Nanobody design against an S-layer homology domain-containing protein from Paenibacillaceae

Target sequence: MSITRAELAMMGAKAVGATITLVTTTGFADDSEIPAWARSAIFSIKELGILKGRSHNIFAPQATATRAEAITLIMNLIQAK

Starting nanobody, numbered sequentially like the target: QVQLVESGGGLVQAGGSLRLSCAASGRTFSTFAMGWFRQAPGKEREFVAAILLRFDVPYYADSVKGRFTISRDNAKNTVYLQMNSLKPEDTAVYYCAARTSPDGDYSTEDYDYWGQGTQVTVSS

All structures and binding effects described here are predicted by computation, and none has been measured.

Problem. How do the binder replacements Y59→E in CDR2 and P102→I in CDR3 affect predicted recognition of the target?

Solution. Predicted recognition suffers. Neither the starting nanobody nor this design settles into a reliable pose, so contacts cannot explain the loss. The start remains the reference, the best design so far.

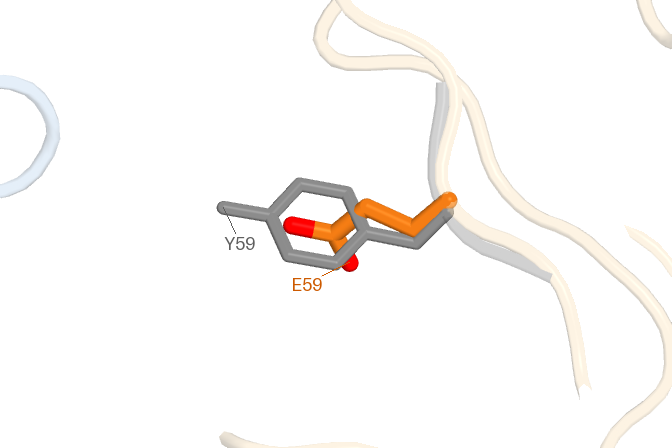
Y59→E, with the old binder overlaid on the new pose, the old side chain gray and the new one orange; target residues, blue in these close-ups, are too distant to appear. Here and below, any dashes link polar atoms that lie close in one sampled model; a bond that most other predictions lack is treated as absent in the text.

Problem. True or false: with D103→T and Y106→F in CDR3, the binder is predicted to bind less tightly than the reference.

Solution. True. The pair removes a negative charge and an aromatic hydroxyl, but the binder's placement stays uncertain, leaving no contacts to interpret. Neither replacement is kept.

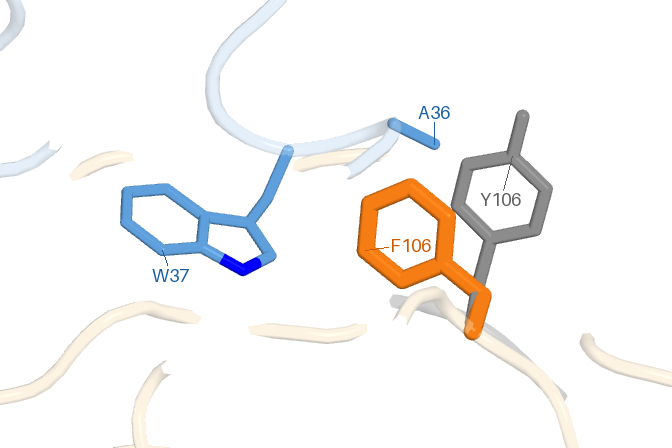
Y106→F near target A36 and W37, with the old binder overlaid on the new pose.

Problem. For predicted binding, is F32→V in CDR1 with R54→L in CDR2 an upgrade or a downgrade?

Solution. A downgrade. An aromatic ring and a positive charge give way to aliphatic side chains. With no dependable pose before or after, the cause is unclear, and the start stays the reference.

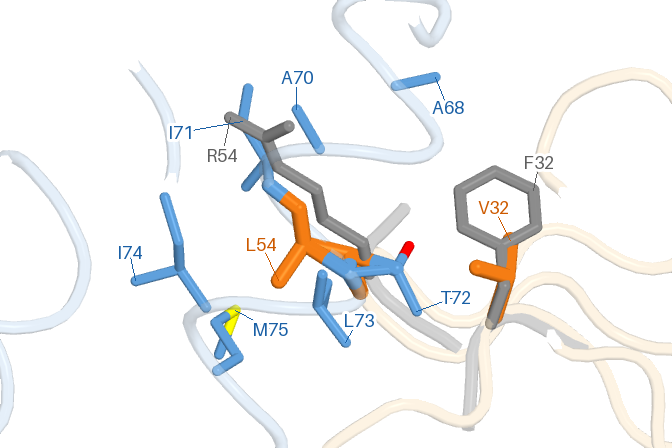
R54→L and F32→V with target A68 and A70 through M75, the old binder overlaid on the new pose.

Problem. Evaluate the effect of Y59→V in CDR2 and Y106→F in CDR3 on predicted affinity.

Solution. Predicted affinity increases greatly, and a defined pose emerges. Binder V59 rests against I20 and L22 in a target loop, and binder F106 also meets L22. Compact valine plausibly fits these nonpolar side chains better than bulky tyrosine. Y106→F has already appeared in a losing pair, which points toward position 59 without isolating it. This design becomes the reference.

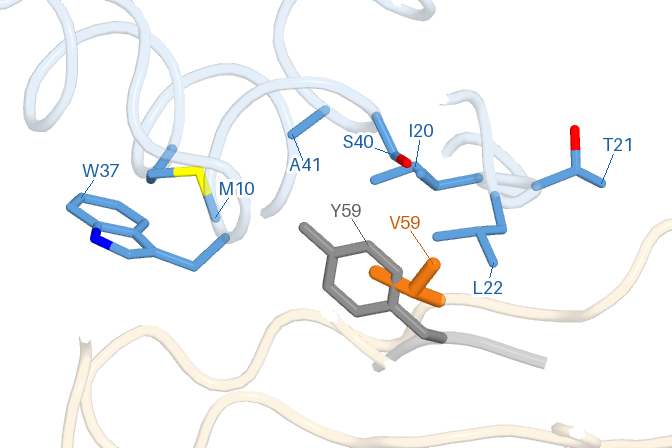
Y59→V amid target M10, I20, T21, L22, W37, S40 and A41.

Problem. What does L52→V in CDR2 do to predicted recognition of the target?

Solution. Predicted recognition improves. Binder L52 lies against target W37, whereas V52 lies against target M10. Both contacts are hydrophobic, so the gain probably reflects fit, with the shorter side chain letting the loop sit more comfortably on the two helical residues. V52 is carried forward.

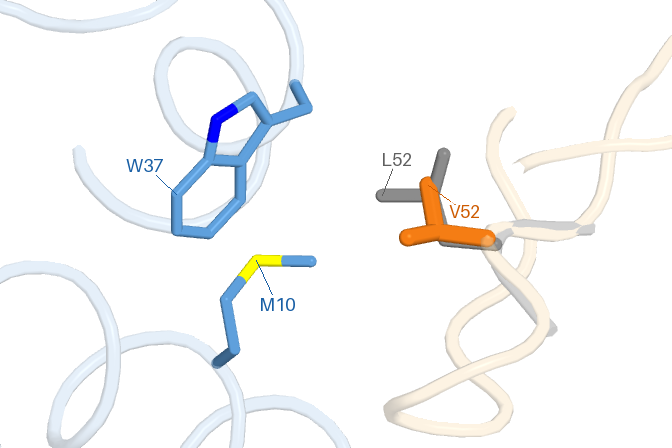
L52→V beside target M10 and W37.

Problem. True or false: adding R99→M and F106→I in CDR3 weakens predicted binding.

Solution. False; the design is predicted to bind more tightly. Binder position 99 makes no consistent target contact as either residue. Position 106 trades target L22 for W37, whose broad ring suits a branched hydrocarbon. Binder S107 now covers target L22, and binder D105 reaches target A36. CDR3 seems better seated, though neither replacement can take sole credit. Both join the reference.

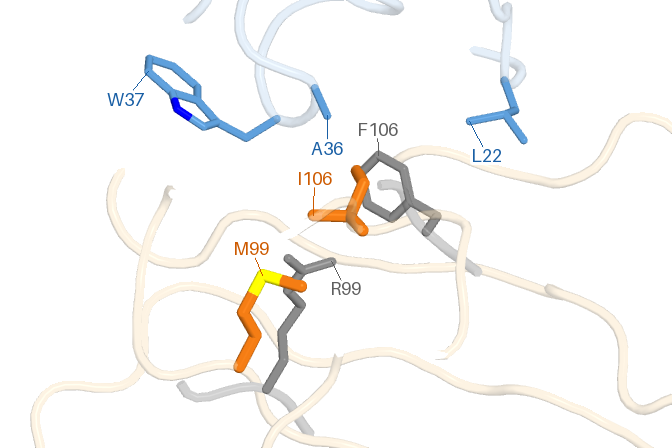
F106→I and R99→M with target L22, A36 and W37.

Problem. Is the design with V59→Y in CDR2 and I106→S in CDR3 a predicted upgrade or downgrade?

Solution. A large downgrade. In the reference, binder V59 fits against target I20, L22 and S40, and binder I106 against target W37. The new design has no reliable pose. Restoring tyrosine may crowd the first site, while serine offers little nonpolar surface to the second. The reference stands.

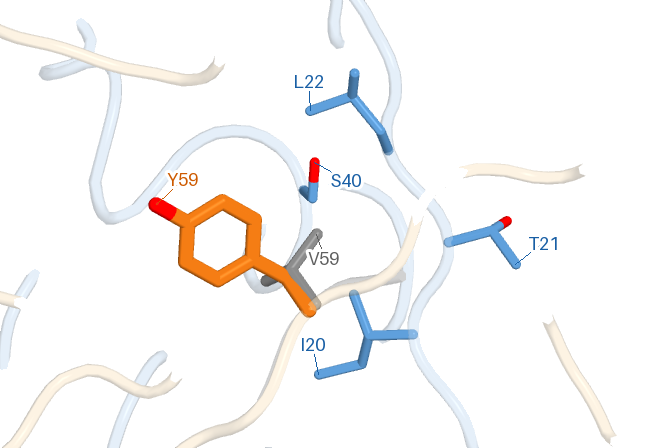
V59→Y with target I20, T21, L22 and S40, the variant overlaid on the earlier pose.

Problem. Assess how P102→I and D105→L, both in CDR3, change predicted affinity.

Solution. Predicted affinity falls sharply. Binder P102 only grazes target W37 and binder D105 leans on target A36, yet replacing them leaves the pose uncertain. Losing proline's rigidity or aspartate's charge could unsettle the loop, and the added hydrophobic surface does not compensate. Both replacements are dropped.

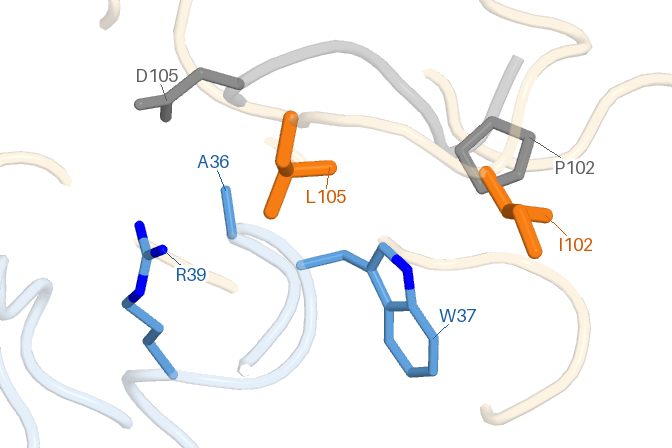
P102→I and D105→L near target A36, W37 and R39.

Problem. How well is the binder predicted to recognise the target after V52→W and R54→K in CDR2?

Solution. Far less well. Binder W52 keeps valine's contact with target M10 and adds W37, while binder K54 preserves arginine's salt bridge to target E7. CDR3 also rearranges: D105 gains a salt bridge to target R39, I106 moves from target W37 to L22, and S107 loses L22. The large tryptophan may displace that loop, although lysine could share the blame. The reference is unchanged.

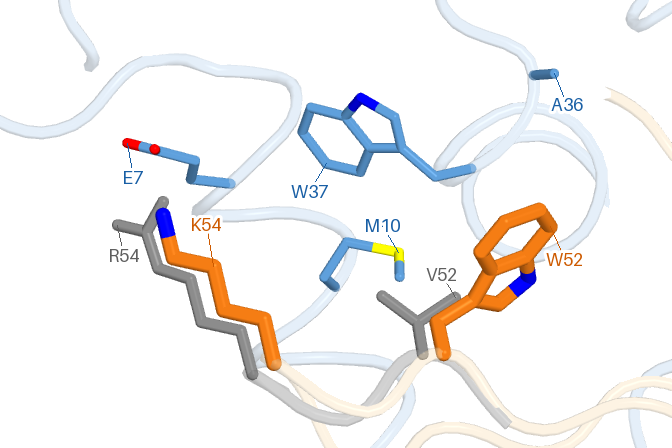
V52→W and R54→K with target E7, M10, A36 and W37.

Problem. True or false: the design with F55→V in CDR2 and S107→A in CDR3 is expected to bind less tightly than the reference.

Solution. True, and by a wide margin. Binder F55 spans target E7, M10, M11 and W37, and binder S107 touches target L22. No trustworthy pose survives the change. Valine probably cannot cover the ring's broad helical patch, but the lost serine hydroxyl may matter too. Neither is retained.

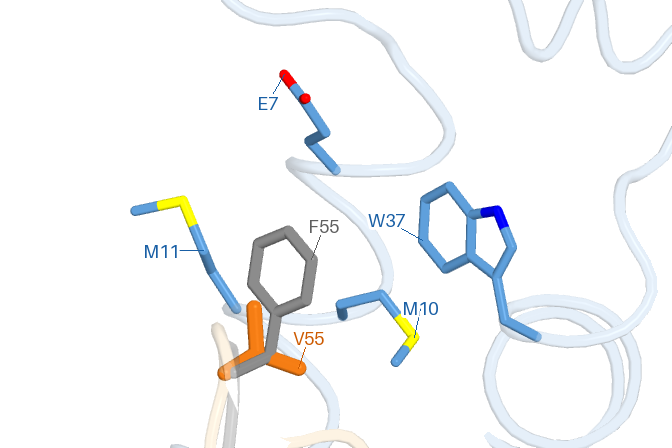
F55→V with target E7, M10, M11 and W37, the variant overlaid on the earlier pose.

Problem. Does F32→Y in CDR1 with S107→W in CDR3 upgrade or downgrade predicted binding?

Solution. It is a steep downgrade. Binder F32 normally rests on target W37 and binder S107 on target L22, but this design cannot be placed with confidence. Both replacements add bulk, a hydroxyl in one case and a double ring in the other, and either may overfill its space. Both are discarded.

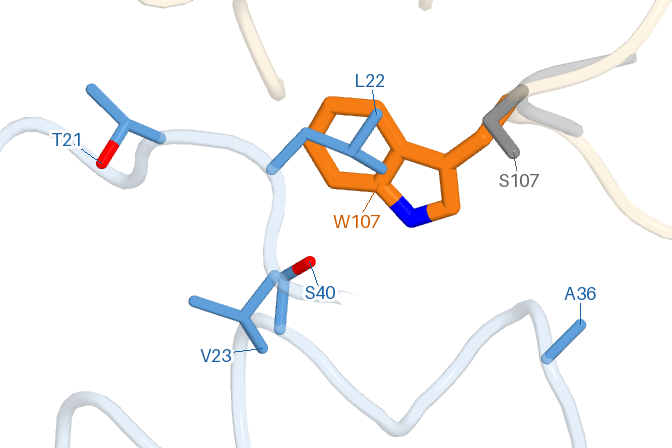
S107→W with target T21, L22, V23, A36 and S40, the variant overlaid on the earlier pose.

Problem. Evaluate the effect of P102→V alone, in CDR3, on predicted affinity.

Solution. Predicted affinity decreases. Binder V102 forms a backbone hydrogen bond to target W37, which proline merely brushes, so the contacts do not account for the loss. Proline may be useful for holding the loop's shape, an idea consistent with both losing designs that carry I102. P102 stays.

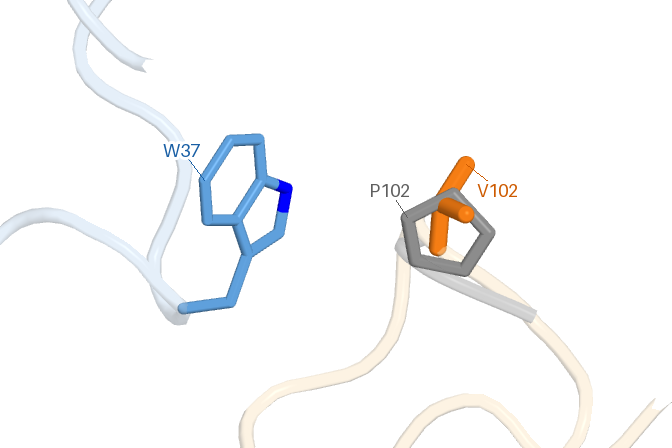
P102→V beside target W37.

Problem. What happens to predicted recognition with F32→L in CDR1 and G104→L in CDR3?

Solution. It suffers badly, and the pose becomes unreliable. Binder F32 gives up its aromatic contact with target W37. Binder G104, at the edge of target A36, gains a side chain that may not fit or may restrict the backbone. The two effects cannot be separated, and the reference holds.

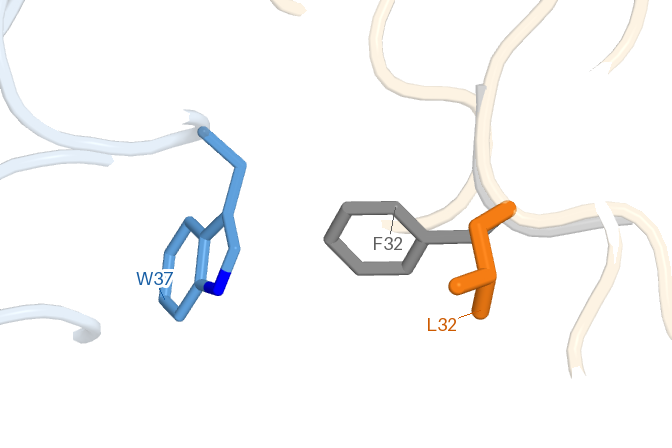
F32→L beside target W37, the variant overlaid on the earlier pose.

Problem. True or false: V59→F alone, in CDR2, lowers predicted affinity.

Solution. True, and greatly. Binder V59 nestles against target I20, L22 and S40, whereas F59 yields no dependable pose. Phenylalanine is nonpolar too, so size or shape is the likely obstacle. That reading also fits the poor designs with tyrosine here. V59 is kept.

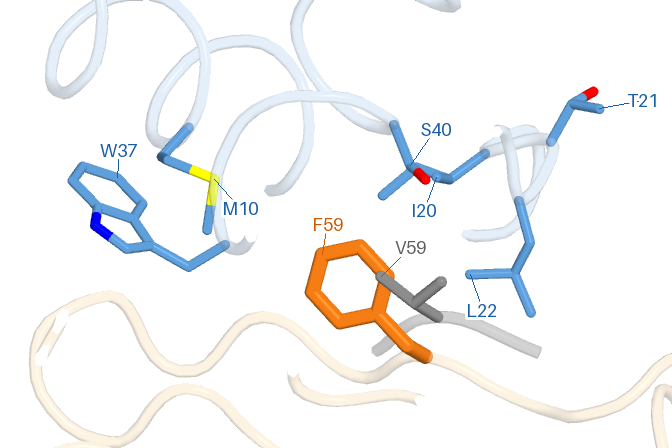
V59→F amid target M10, I20, T21, L22, W37 and S40.

Problem. For predicted binding, are F55→T and P58→D in CDR2 an upgrade or a downgrade?

Solution. A severe downgrade, with no convincing pose. Threonine is small and polar for the site that binder F55 fills against target E7, M10, M11 and W37. Binder P58 only skims target I20, but aspartate brings charge and flexibility to that nonpolar spot. Either could contribute, and neither is adopted.

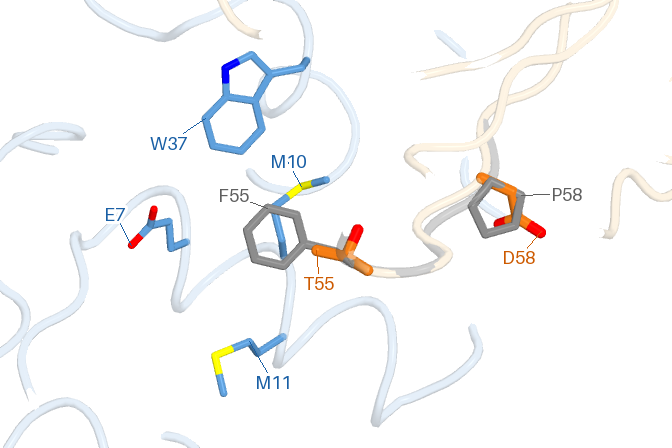
F55→T and P58→D with target E7, M10, M11 and W37, the variant overlaid on the earlier pose.

Problem. Judge the effect of F32→R in CDR1 and F55→L in CDR2 on predicted affinity.

Solution. Predicted affinity drops steeply. Binder R32 still lies on target W37, while binder L55 keeps target E7, M10 and M11 but loses W37. Binder A33 and V52 now meet W37, with V52 leaving M10. Binder D56 trades packing against target K14 for a backbone hydrogen bond, and binder V59 loses target S40. These shifts suggest a poorer fit without the two aromatic rings, so the reference remains.

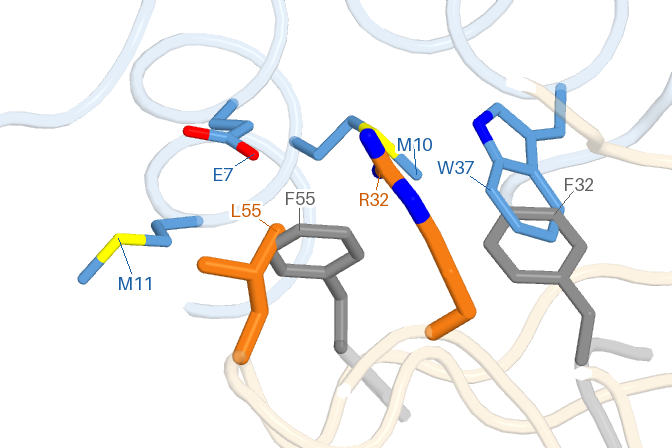
F55→L and F32→R with target E7, M10, M11 and W37.

Problem. How do V57→M in CDR2 and D105→V in CDR3 alter predicted recognition?

Solution. It worsens greatly. Binder V57 sits against target M10 and K14, and binder D105 against target A36, but the altered binder has no settled pose. The longer methionine may crowd the helix, and valine removes the charge at 105. The pair is set aside with the cause unresolved.

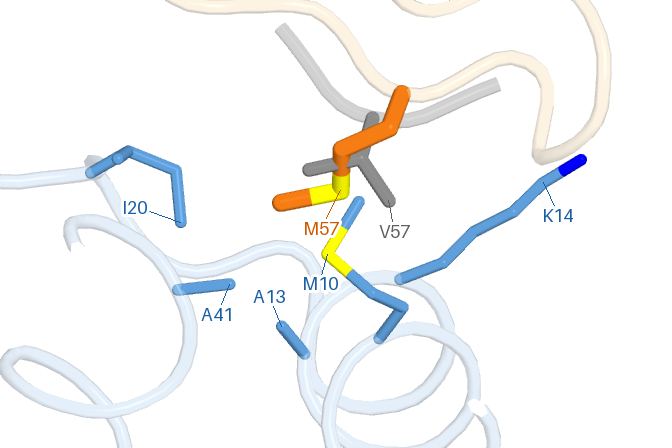
V57→M amid target M10, A13, K14, I20 and A41.

Problem. True or false: D105→T alone, in CDR3, is predicted to loosen binding.

Solution. True, and substantially; the pose is no longer reliable. Binder D105's contact with target A36 hardly explains so large a loss. Threonine, like the leucine and valine tried here, lacks a negative charge, which may attract nearby target R39 or stabilise the loop. This is an inference, since the reference shows no salt bridge there. D105 stays.

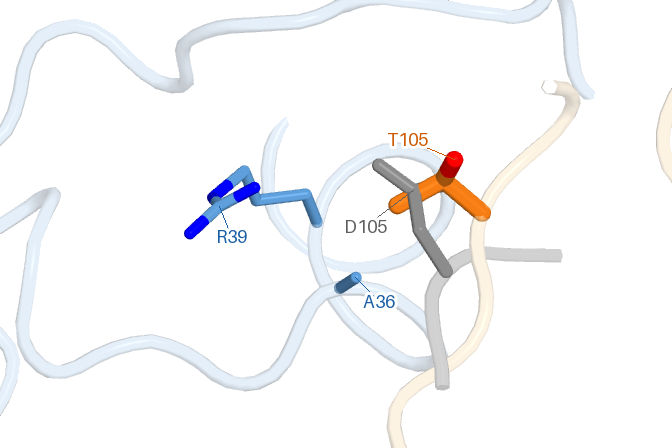
D105→T near target A36 and R39.

The best design overall carries L52→V, Y59→V, R99→M and Y106→I. It is predicted to bind far better than the start, with an interface modelled at moderate confidence.

Final sequence: QVQLVESGGGLVQAGGSLRLSCAASGRTFSTFAMGWFRQAPGKEREFVAAIVLRFDVPVYADSVKGRFTISRDNAKNTVYLQMNSLKPEDTAVYYCAAMTSPDGDISTEDYDYWGQGTQVTVSS

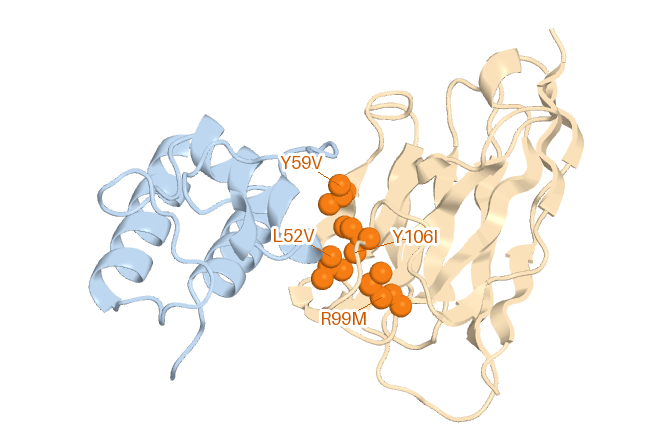
The final complex, with the target pale blue, the binder pale orange and side chains that differ from the start as orange spheres.

The predictions favor a closely fitted hydrophobic surface over target M10, M11, W37, I20 and L22. On the binder, that means compact valines at 52 and 59, the best-supported choices, along with V57 against target M10 and K14. Aromatic F32 and F55 and branched I106 surround target W37, and small S107 meets target L22, though these positions are only tested in pairs.

Polar contacts border this patch. Binder R54 and D56 form salt bridges with target E7 and K14. In the binder framework, Y60 makes backbone hydrogen bonds with target I20 and L22, F47 rests on L22, and K65 lies against T19 and T21. In CDR3, the predictions favor keeping proline at 102 and aspartate at 105.

They disfavor an aromatic ring at binder 59 and, less certainly, extra bulk at 52, 57, 104 or 107 and smaller side chains at 55. A new hydrogen bond or salt bridge does not by itself improve predicted binding to this target.